Substitutions in a minibinder against a DUF1934 protein

The target was a DUF1934 domain-containing protein from Eubacteriales.

Target sequence: MKKEIKIKIKGIHESPEGEIEPVEVIALGQMFDKDGFLCITYEEAIDEGDDGVVSRVSGNLLKIRDDQVEIIREGPAKSHMVFVQGETTTTYYYTMYGEMEMGIHTENINKVLTQNGFDLSIRYTLEMNQTFISKCNVGISVEMNS

Starting binder: QAIRILSYAQYDLYLNILAGAIMFLMNKKAKSDKPLTEEDLDKIFEEFMEKYKDALEKLGISPKLIYNLMKRAFNQ

Modelled complex:
Amino acid sequence: MKKEIKIKIKGIHESPEGEIEPVEVIALGQMFDKDGFLCITYEEAIDEGDDGVVSRVSGNLLKIRDDQVEIIREGPAKSHMVFVQGETTTTYYYTMYGEMEMGIHTENINKVLTQNGFDLSIRYTLEMNQTFISKCNVGISVEMNS
Amino acid sequence: QAIRILSYAQYDLYLNILAGAIMFLMNKKAKSDKPLTEEDLDKIFEEFMEKYKDALEKLGISPKLIYNLMKRAFNQ
């Protein structure tokens, strides 16, 4: 059974240079339980023409359980980020100059119930080929539409 | 500091540029018969910044961020 939800995702990146490059998504989506995970699907426009017509969208899947969160993005720029409480995960990342190892060191995953949904926060460190990039904070807010 | 809001598509491009800067430096190191100098780093940095000028400006990526990232990788 799928429930209609509103999702807001905000990512904040910090580096020694003190710069913050937030990422924000606000979308409507669907939430359901599957295989022991709380699952959320939502779409994000990734290409919009001059007339405001969206020509491409990214399909996204968020999978949540107590100690693990996965963010799976479909579309032209596919990615699969895995956050495991207190652990390091890796994925491969393709650039125009070759393949790189992206390291994700997850410090904390915290889920707090709210009046009409929940808030999820993830704190992690991002590295590329063992070179430190940033400390990251991702906040995810889910609100039920009923 | 400047605060910017990125979509995930723009975030993917952002990460690709940062990872690309590291790889650009490493490819230059691999092609060199001699250890690179700090003057070499400065030239490599300037070449990268010129090559990706439009994307860097569009995303608001600081030249200082790219330089310091390259320097971290250079000193590895």

All structures and effects on binding were computational predictions, and none was measured.

Design 1 put R4Y into the starting binder, whose loop residue Arg4 grazed target Glu21. The substitution left predicted binding about where it was. Tyr4 found no steady partner, suggesting that this position contributed little. The starting binder remained the current lead.

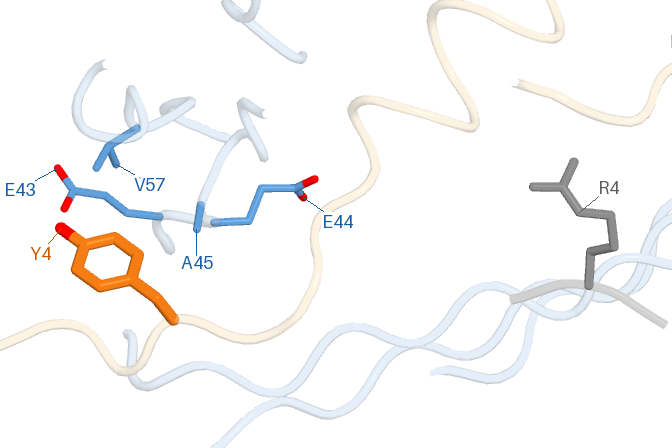
R4Y near target Glu43, Glu44, Ala45 and Val57, with the old binder overlaid on the new pose (old side chain gray, new orange, target blue). These views use one predicted model apiece and draw its polar contacts as dashes; the description keeps to bonds found in a majority of the models.

Design 2 combined L18P/A73L, at binder residues that lightly touched target Ile133 and Thr131, respectively. Its predicted affinity fell far below the current lead's. The binder could not be placed reliably. Proline may have disrupted helix 1, though its effect was not separated from that of Leu73.

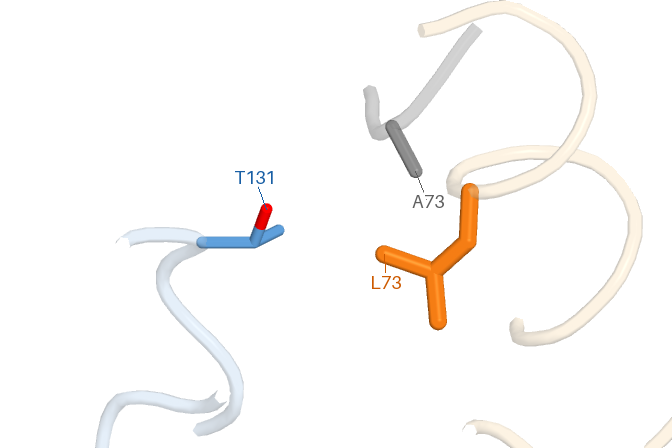
A73L beside target Thr131.

Design 3 carried N27D/R72E. Binder Asn27 had grazed target Tyr97, while Arg72 formed a salt bridge with target Glu17 and a hydrogen bond to the Phe132 backbone. It was predicted to bind about as well as the current lead. Asp27 had no steady contact and Glu72 rested on target Thr131, so the salt bridge appeared dispensable here.

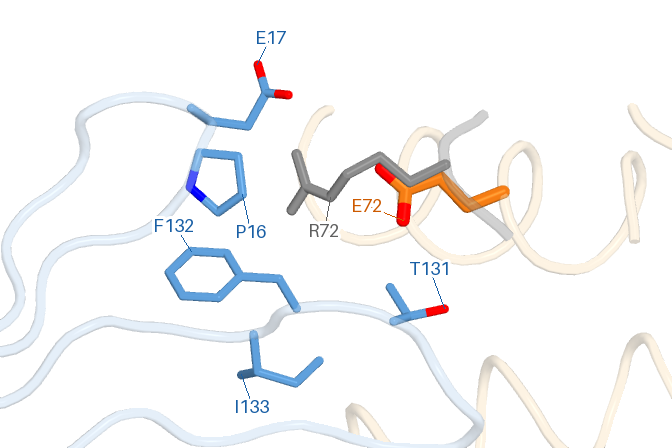
R72E with target Glu17, Thr131 and Phe132.

Design 4 introduced G20F/L65R. Binder Gly20 had skimmed target Thr95 and Tyr97, and Leu65 target Glu17. The pair shifted predicted binding favorably and was carried forward. Phe20 lay against target Met96 and Tyr97, while Arg65 met target Ser15, formed a salt bridge with Glu19 and hydrogen-bonded to the Ile133 backbone. A positive charge plausibly suited this acidic stretch, but this design alone could not apportion the gain.

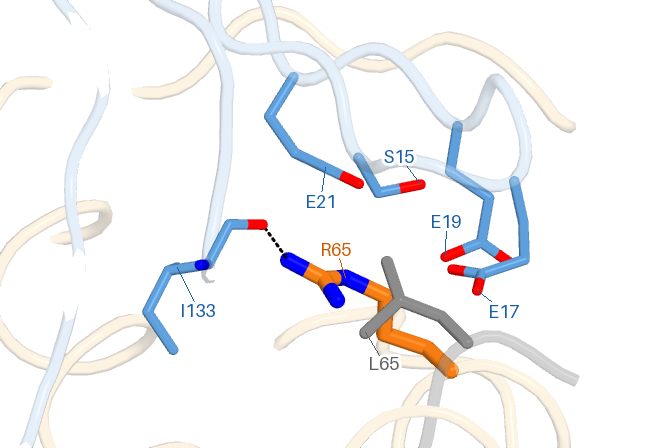
L65R among target Ser15, Glu17, Glu19, Glu21 and Ile133.

Design 5 made M26Q, where the binder's methionine leaned on target Asn129. Its computed affinity roughly equaled the current lead's. Gln26 hydrogen-bonded to the same asparagine, apparently an even trade of packing for a polar contact.

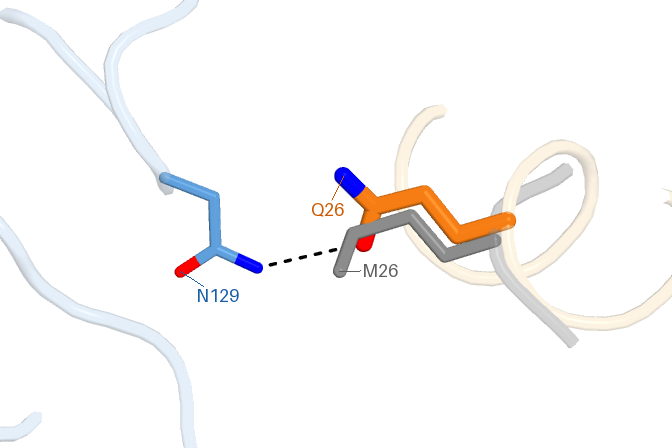
M26Q beside target Asn129.

Design 6 applied Y14H/A73N to binder residues resting on target Glu21 and Thr131, respectively. Versus the current lead, it was expected to bind about equally well. Each new side chain hydrogen-bonded to its predecessor's partner, suggesting that these sites accepted polar groups without rewarding them.

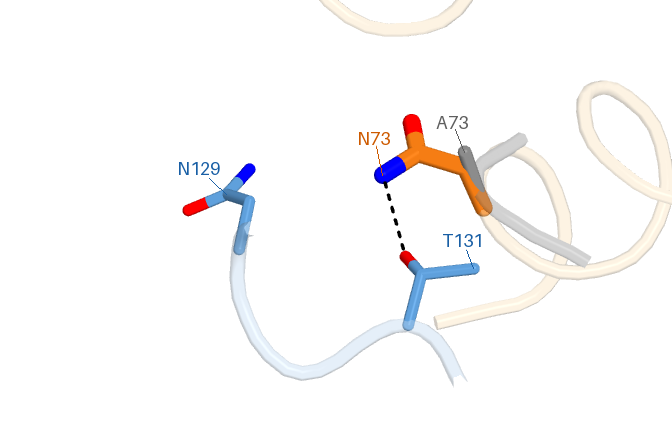
A73N with target Asn129 and Thr131.

Design 7 made R65Y, replacing the binder arginine that engaged target Ser15, Glu19 and Ile133. This shifted predicted binding unfavorably. Tyr65 kept the Ser15 contact and the bond to the Ile133 backbone and reached target Glu17, but the Glu19 salt bridge was gone. Charge therefore seemed to matter here beyond bulk or hydrogen bonding.

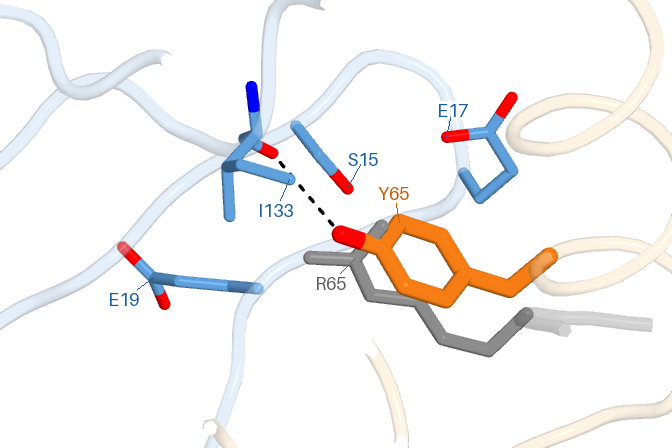
R65Y with target Ser15, Glu17, Glu19 and Ile133.

Design 8 combined L6M/Y11Q/M23T. Binder Leu6 had paired backbone to backbone with target Pro22 and Glu24, Tyr11 had engaged target His13 and Val23, and Met23 had covered target Tyr97, Gly98 and Met100. Predicted affinity trailed the current lead's by a wide margin. Gln11 still bonded to His13 and touched Val23, but Met6 and Thr23 scarcely reached the target. Lost backbone pairing and reduced packing could both have contributed.

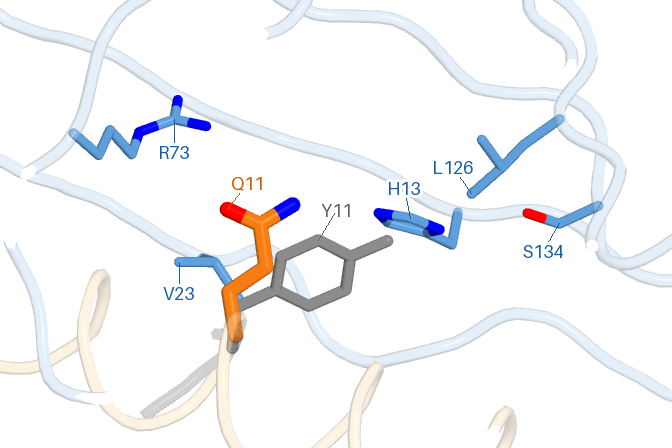
Y11Q with target His13, Val23 and Leu126.

Design 9 carried Y8Q/S62R/L69V. Binder Tyr8 had contacted target Ile9, His13, Val23, Val25, Glu44 and Arg73, Ser62 had hydrogen-bonded to target Glu19, and Leu69 had skimmed target Thr131 through Ile133. It was predicted to bind better than the current lead and replaced it. Gln8 retained the Val23, Glu44 and Arg73 contacts, while Arg62 and Val69 made only glancing ones. Binder Tyr11 reached target Glu21 and Arg65 added a backbone hydrogen bond with target Glu19, but the contacts did not clearly explain the gain.

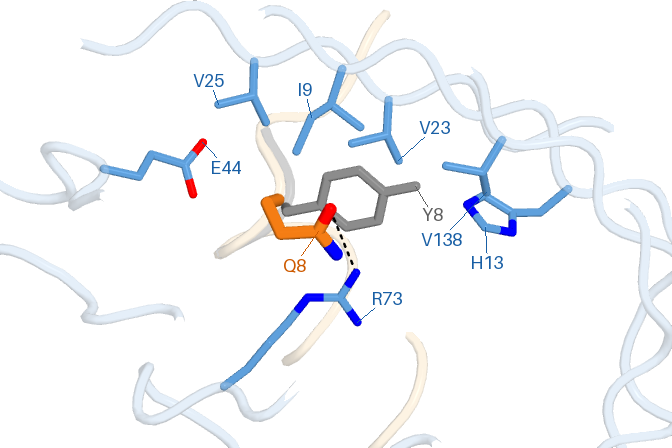
Y8Q among target Ile9, His13, Val23, Val25, Glu44 and Arg73.

Design 10 introduced R4W/I22M/K64R. Binder Arg4 and Lys64 had brushed target Pro22 and Glu19, respectively, and Ile22 had sat against target Met100 and Thr131. Predicted binding shifted sharply for the worse. Trp4 stayed peripheral, Met22 traded target Met100 for Met128, and Arg64 gained a salt bridge with Glu19. Binder Asn16 lost its bond to target Tyr94 and Ala19 its contact with Met128, so helix 1 may have seated less well.

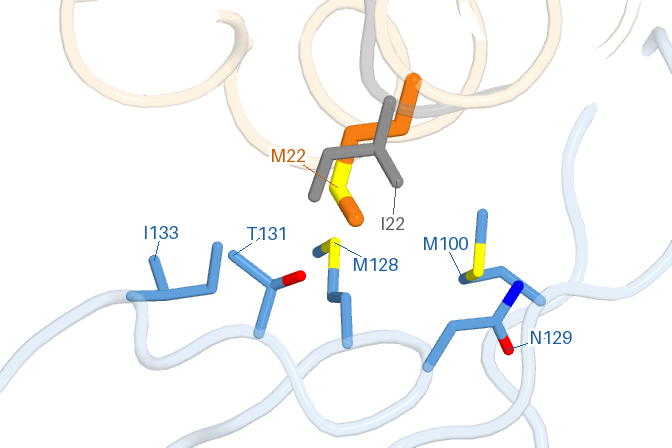
I22M with target Met100, Met128 and Thr131.

Design 11 combined L18F/R65Y/V69M. Binder Leu18 and Val69 had made light contact around target Ile133, while Arg65 formed salt bridges with target Glu19 and Glu21. Computed affinity fell far short of the current lead's, and no reliable pose emerged. Tyr65 had already been unfavorable alone, and the other two substitutions may have added crowding.

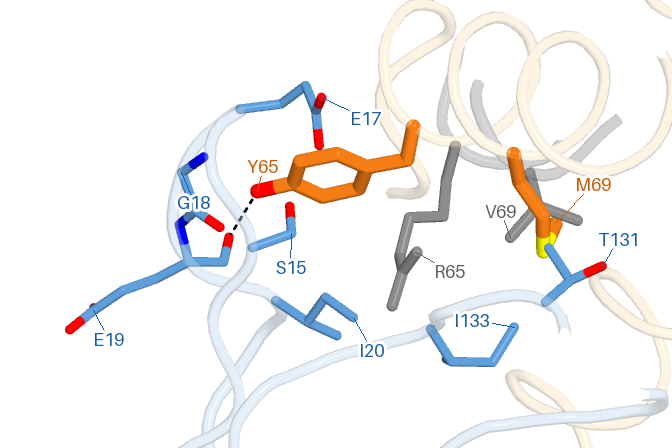
R65Y/V69M near target Glu17, Glu19, Thr131 and Ile133.

Design 12 made R65S/N68S in binder helix 3, where Arg65 paired with target Glu19 and Glu21 and Asn68 rested on target Glu17. It was predicted to bind far worse than the current lead. Ser65 hydrogen-bonded to Glu17 and Ser68 touched target Pro16, while binder Tyr11 and Tyr14 lost hold of Glu21. A short, neutral serine probably could not replace arginine's reach and charge, although it was not tested alone.

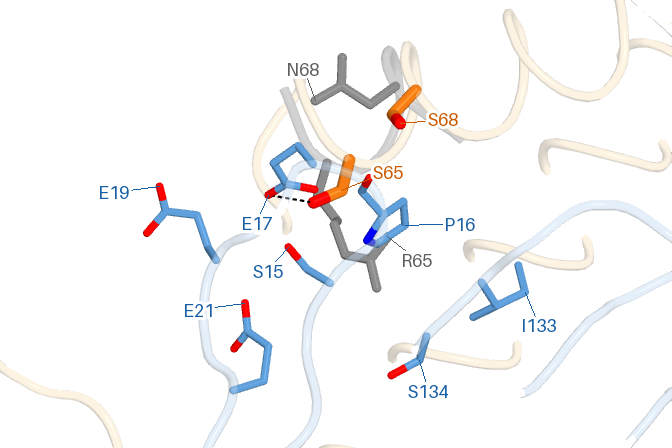
R65S/N68S with target Pro16, Glu17, Glu19 and Glu21.

Design 13 carried I22T/M23R. Both binder residues had packed against target Met100, with Ile22 also on target Thr131 and Met23 on target Tyr97 and Gly98. The pair moved predicted binding in a strongly unfavorable direction. The pose shifted, bringing Thr22 to target Glu17 and Arg23 to target Pro16. The largely nonpolar patch around Met100 likely made a poor home for this polar pair.

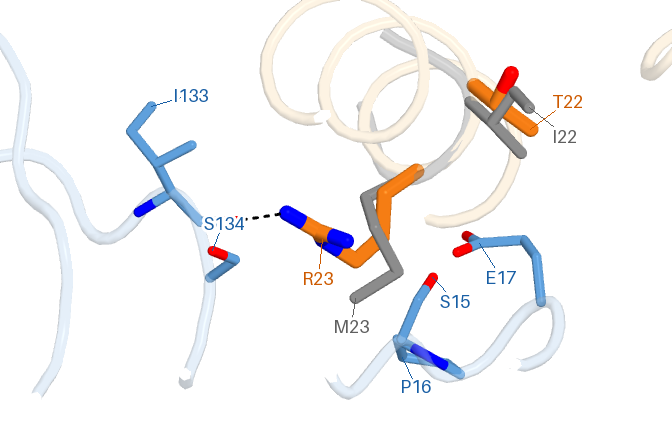
I22T/M23R near target Pro16 and Glu17, with the old binder overlaid on the new pose.

Design 14 made F20G, removing a binder ring that lay on target Tyr97. Its predicted affinity exceeded the current lead's, and it became the new lead. Gly20 only skimmed target Thr95 and Tyr97, but binder Ala19 reached target Met100, and binder Asn27 and Phe48 engaged Tyr97. Removing bulk probably let these residues settle closer. In hindsight, L65R was the likelier source of the gain in design 4.

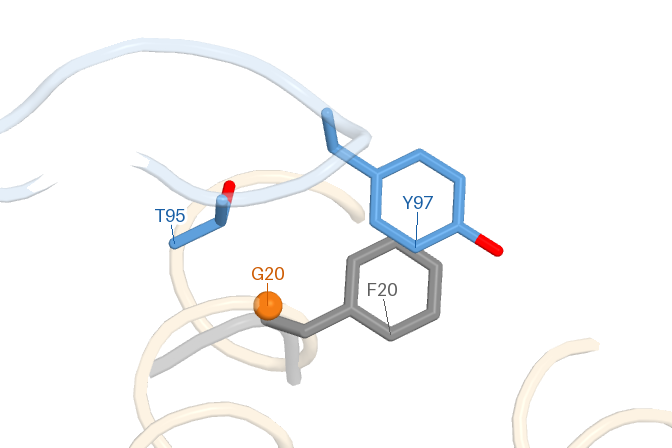
F20G beside target Thr95 and Tyr97.

Design 15 introduced I3E/A9I. Binder Ile3 had grazed target Pro22, and Ala9 had touched target Ile46 and Pro76 while making a backbone hydrogen bond with Glu44. It was modelled to bind about as well as the current lead. Glu3 stayed peripheral, and Ile9 spread across target Glu44, Ile46, Ser58 and Pro76. The site evidently had room, but filling it brought no net benefit in this pair.

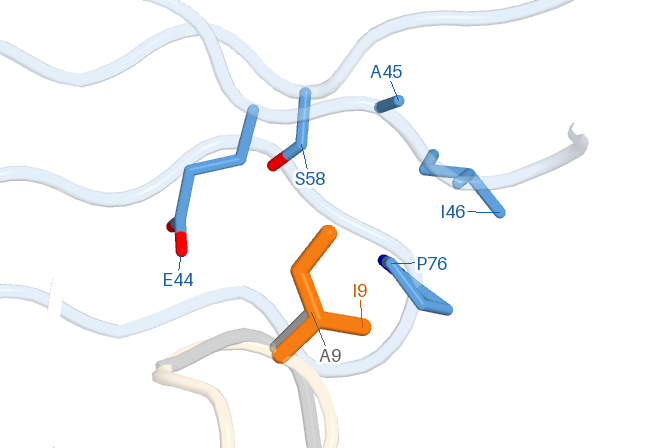
A9I among target Glu44, Ile46, Ser58 and Pro76.

Design 16 made M23A, shortening the binder side chain that covered target Tyr97, Gly98 and Met100. Predicted binding stayed about where it was. Ala23 kept only the Tyr97 contact. Methionine's length thus seemed unnecessary, making its loss alone an unlikely explanation for designs 8 and 13.

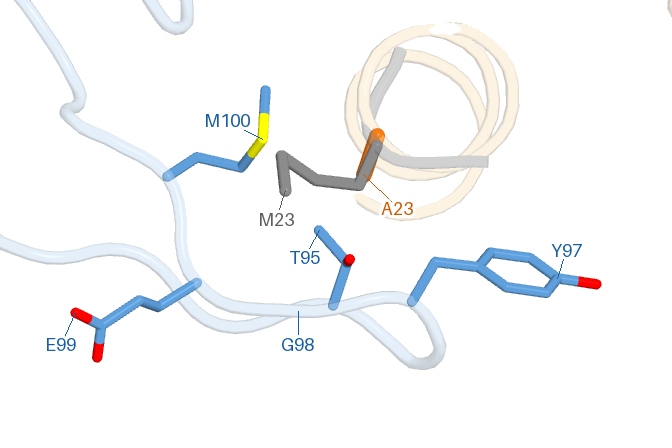
M23A with target Tyr97, Gly98 and Met100.

Design 17 combined L6V/R72F. Binder Leu6 had paired with the backbone of target Pro22 and Glu24, while Arg72 lay on target Pro16, Thr131 and Phe132 and formed a salt bridge with Glu17. Predicted affinity lagged far behind the current lead's. Val6 preserved the pairing and touched target Val23, but Phe72 kept only Thr131, and binder Asn16 lost a hydrogen bond to target Tyr93. Since design 3 had tolerated Glu72, the missing salt bridge was not a sufficient explanation.

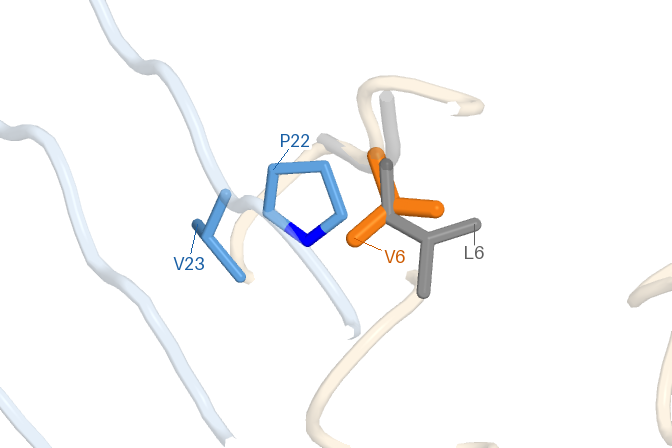
L6V beside target Pro22 and Val23.

Design 18 carried A9L/A19I/N27V. Binder Ala9 had touched target Ile46 and Pro76, Ala19 had nestled among target Tyr93, Met100 and Met128, and Asn27 had bonded to the target Tyr97 backbone. It was predicted to bind far worse than the current lead. Leu9 lost Pro76, Ile19 added target Thr95, and Val27 had no steady partner. Binder Asn16 also lost contacts, so bulk at position 19 may have wedged helix 1 outward, though that substitution was never isolated.

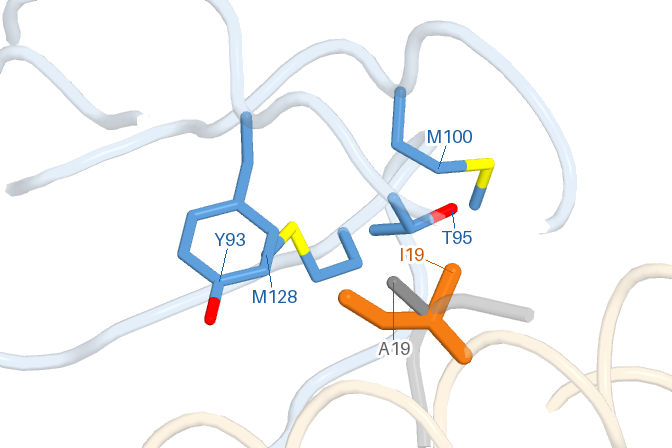
A19I among target Tyr93, Thr95, Met100 and Met128.

Design 19 made N16H/R62S. Binder Asn16 had touched target Ala77 and hydrogen-bonded to Tyr93 and Tyr94, and Arg62 had formed a salt bridge with target Glu19. The pair left predicted binding essentially unchanged. His16 met target Pro76 and still bonded to Tyr93, perhaps preserving the role that mattered, while Ser62 made no lasting contact.

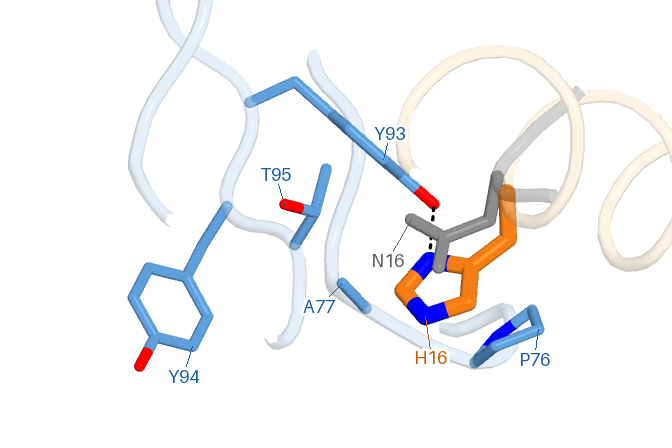
N16H with target Pro76, Ala77, Tyr93 and Tyr94.

The best overall was design 14, which differed from the start by Y8Q/S62R/L65R/L69V and was predicted to bind far better, with a confidently modelled interface.

Final binder: QAIRILSQAQYDLYLNILAGAIMFLMNKKAKSDKPLTEEDLDKIFEEFMEKYKDALEKLGIRPKRIYNVMKRAFNQ

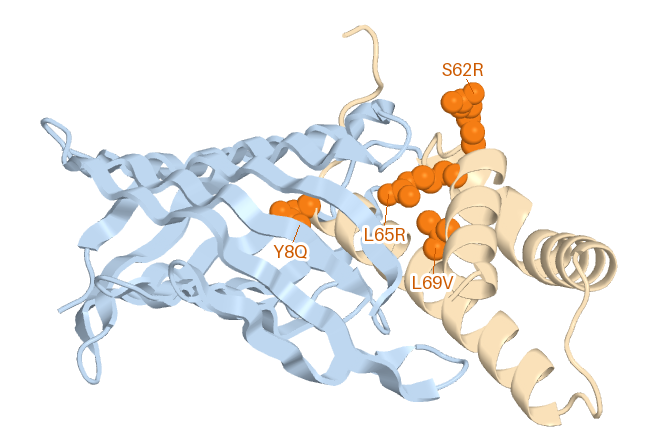
The final complex, with the target pale blue, the binder pale orange and side chains that differ from the start as orange spheres.

The predictions favored a binder that laid helix 1 closely across the target's strands. Its Leu6 backbone paired with target Pro22 and Glu24, Gln8 and the acidic Asp12 engaged target Arg73, Tyr11 met target His13, and a hydrogen-bonding side chain at 16 held target Tyr93. Facing target Tyr97, Met100 and Met128, the favored binder residues were a small alanine at 19, glycine at 20 and nonpolar side chains at 22 and 23, with alanine sufficient at 23. On helix 3, the clearest preference was for a long, positive arginine at 65, beside target Glu19 and Glu21.

The predictions argued against removing that charge or placing phenylalanine at 20. Less certainly, because these came in combinations, they disfavored proline in helix 1, bulk at 19, a polar pair at 22 and 23, and loss of the backbone pairing at 6. Exchanging packing for hydrogen bonds at binder positions 14, 26 and 73 brought no predicted gain.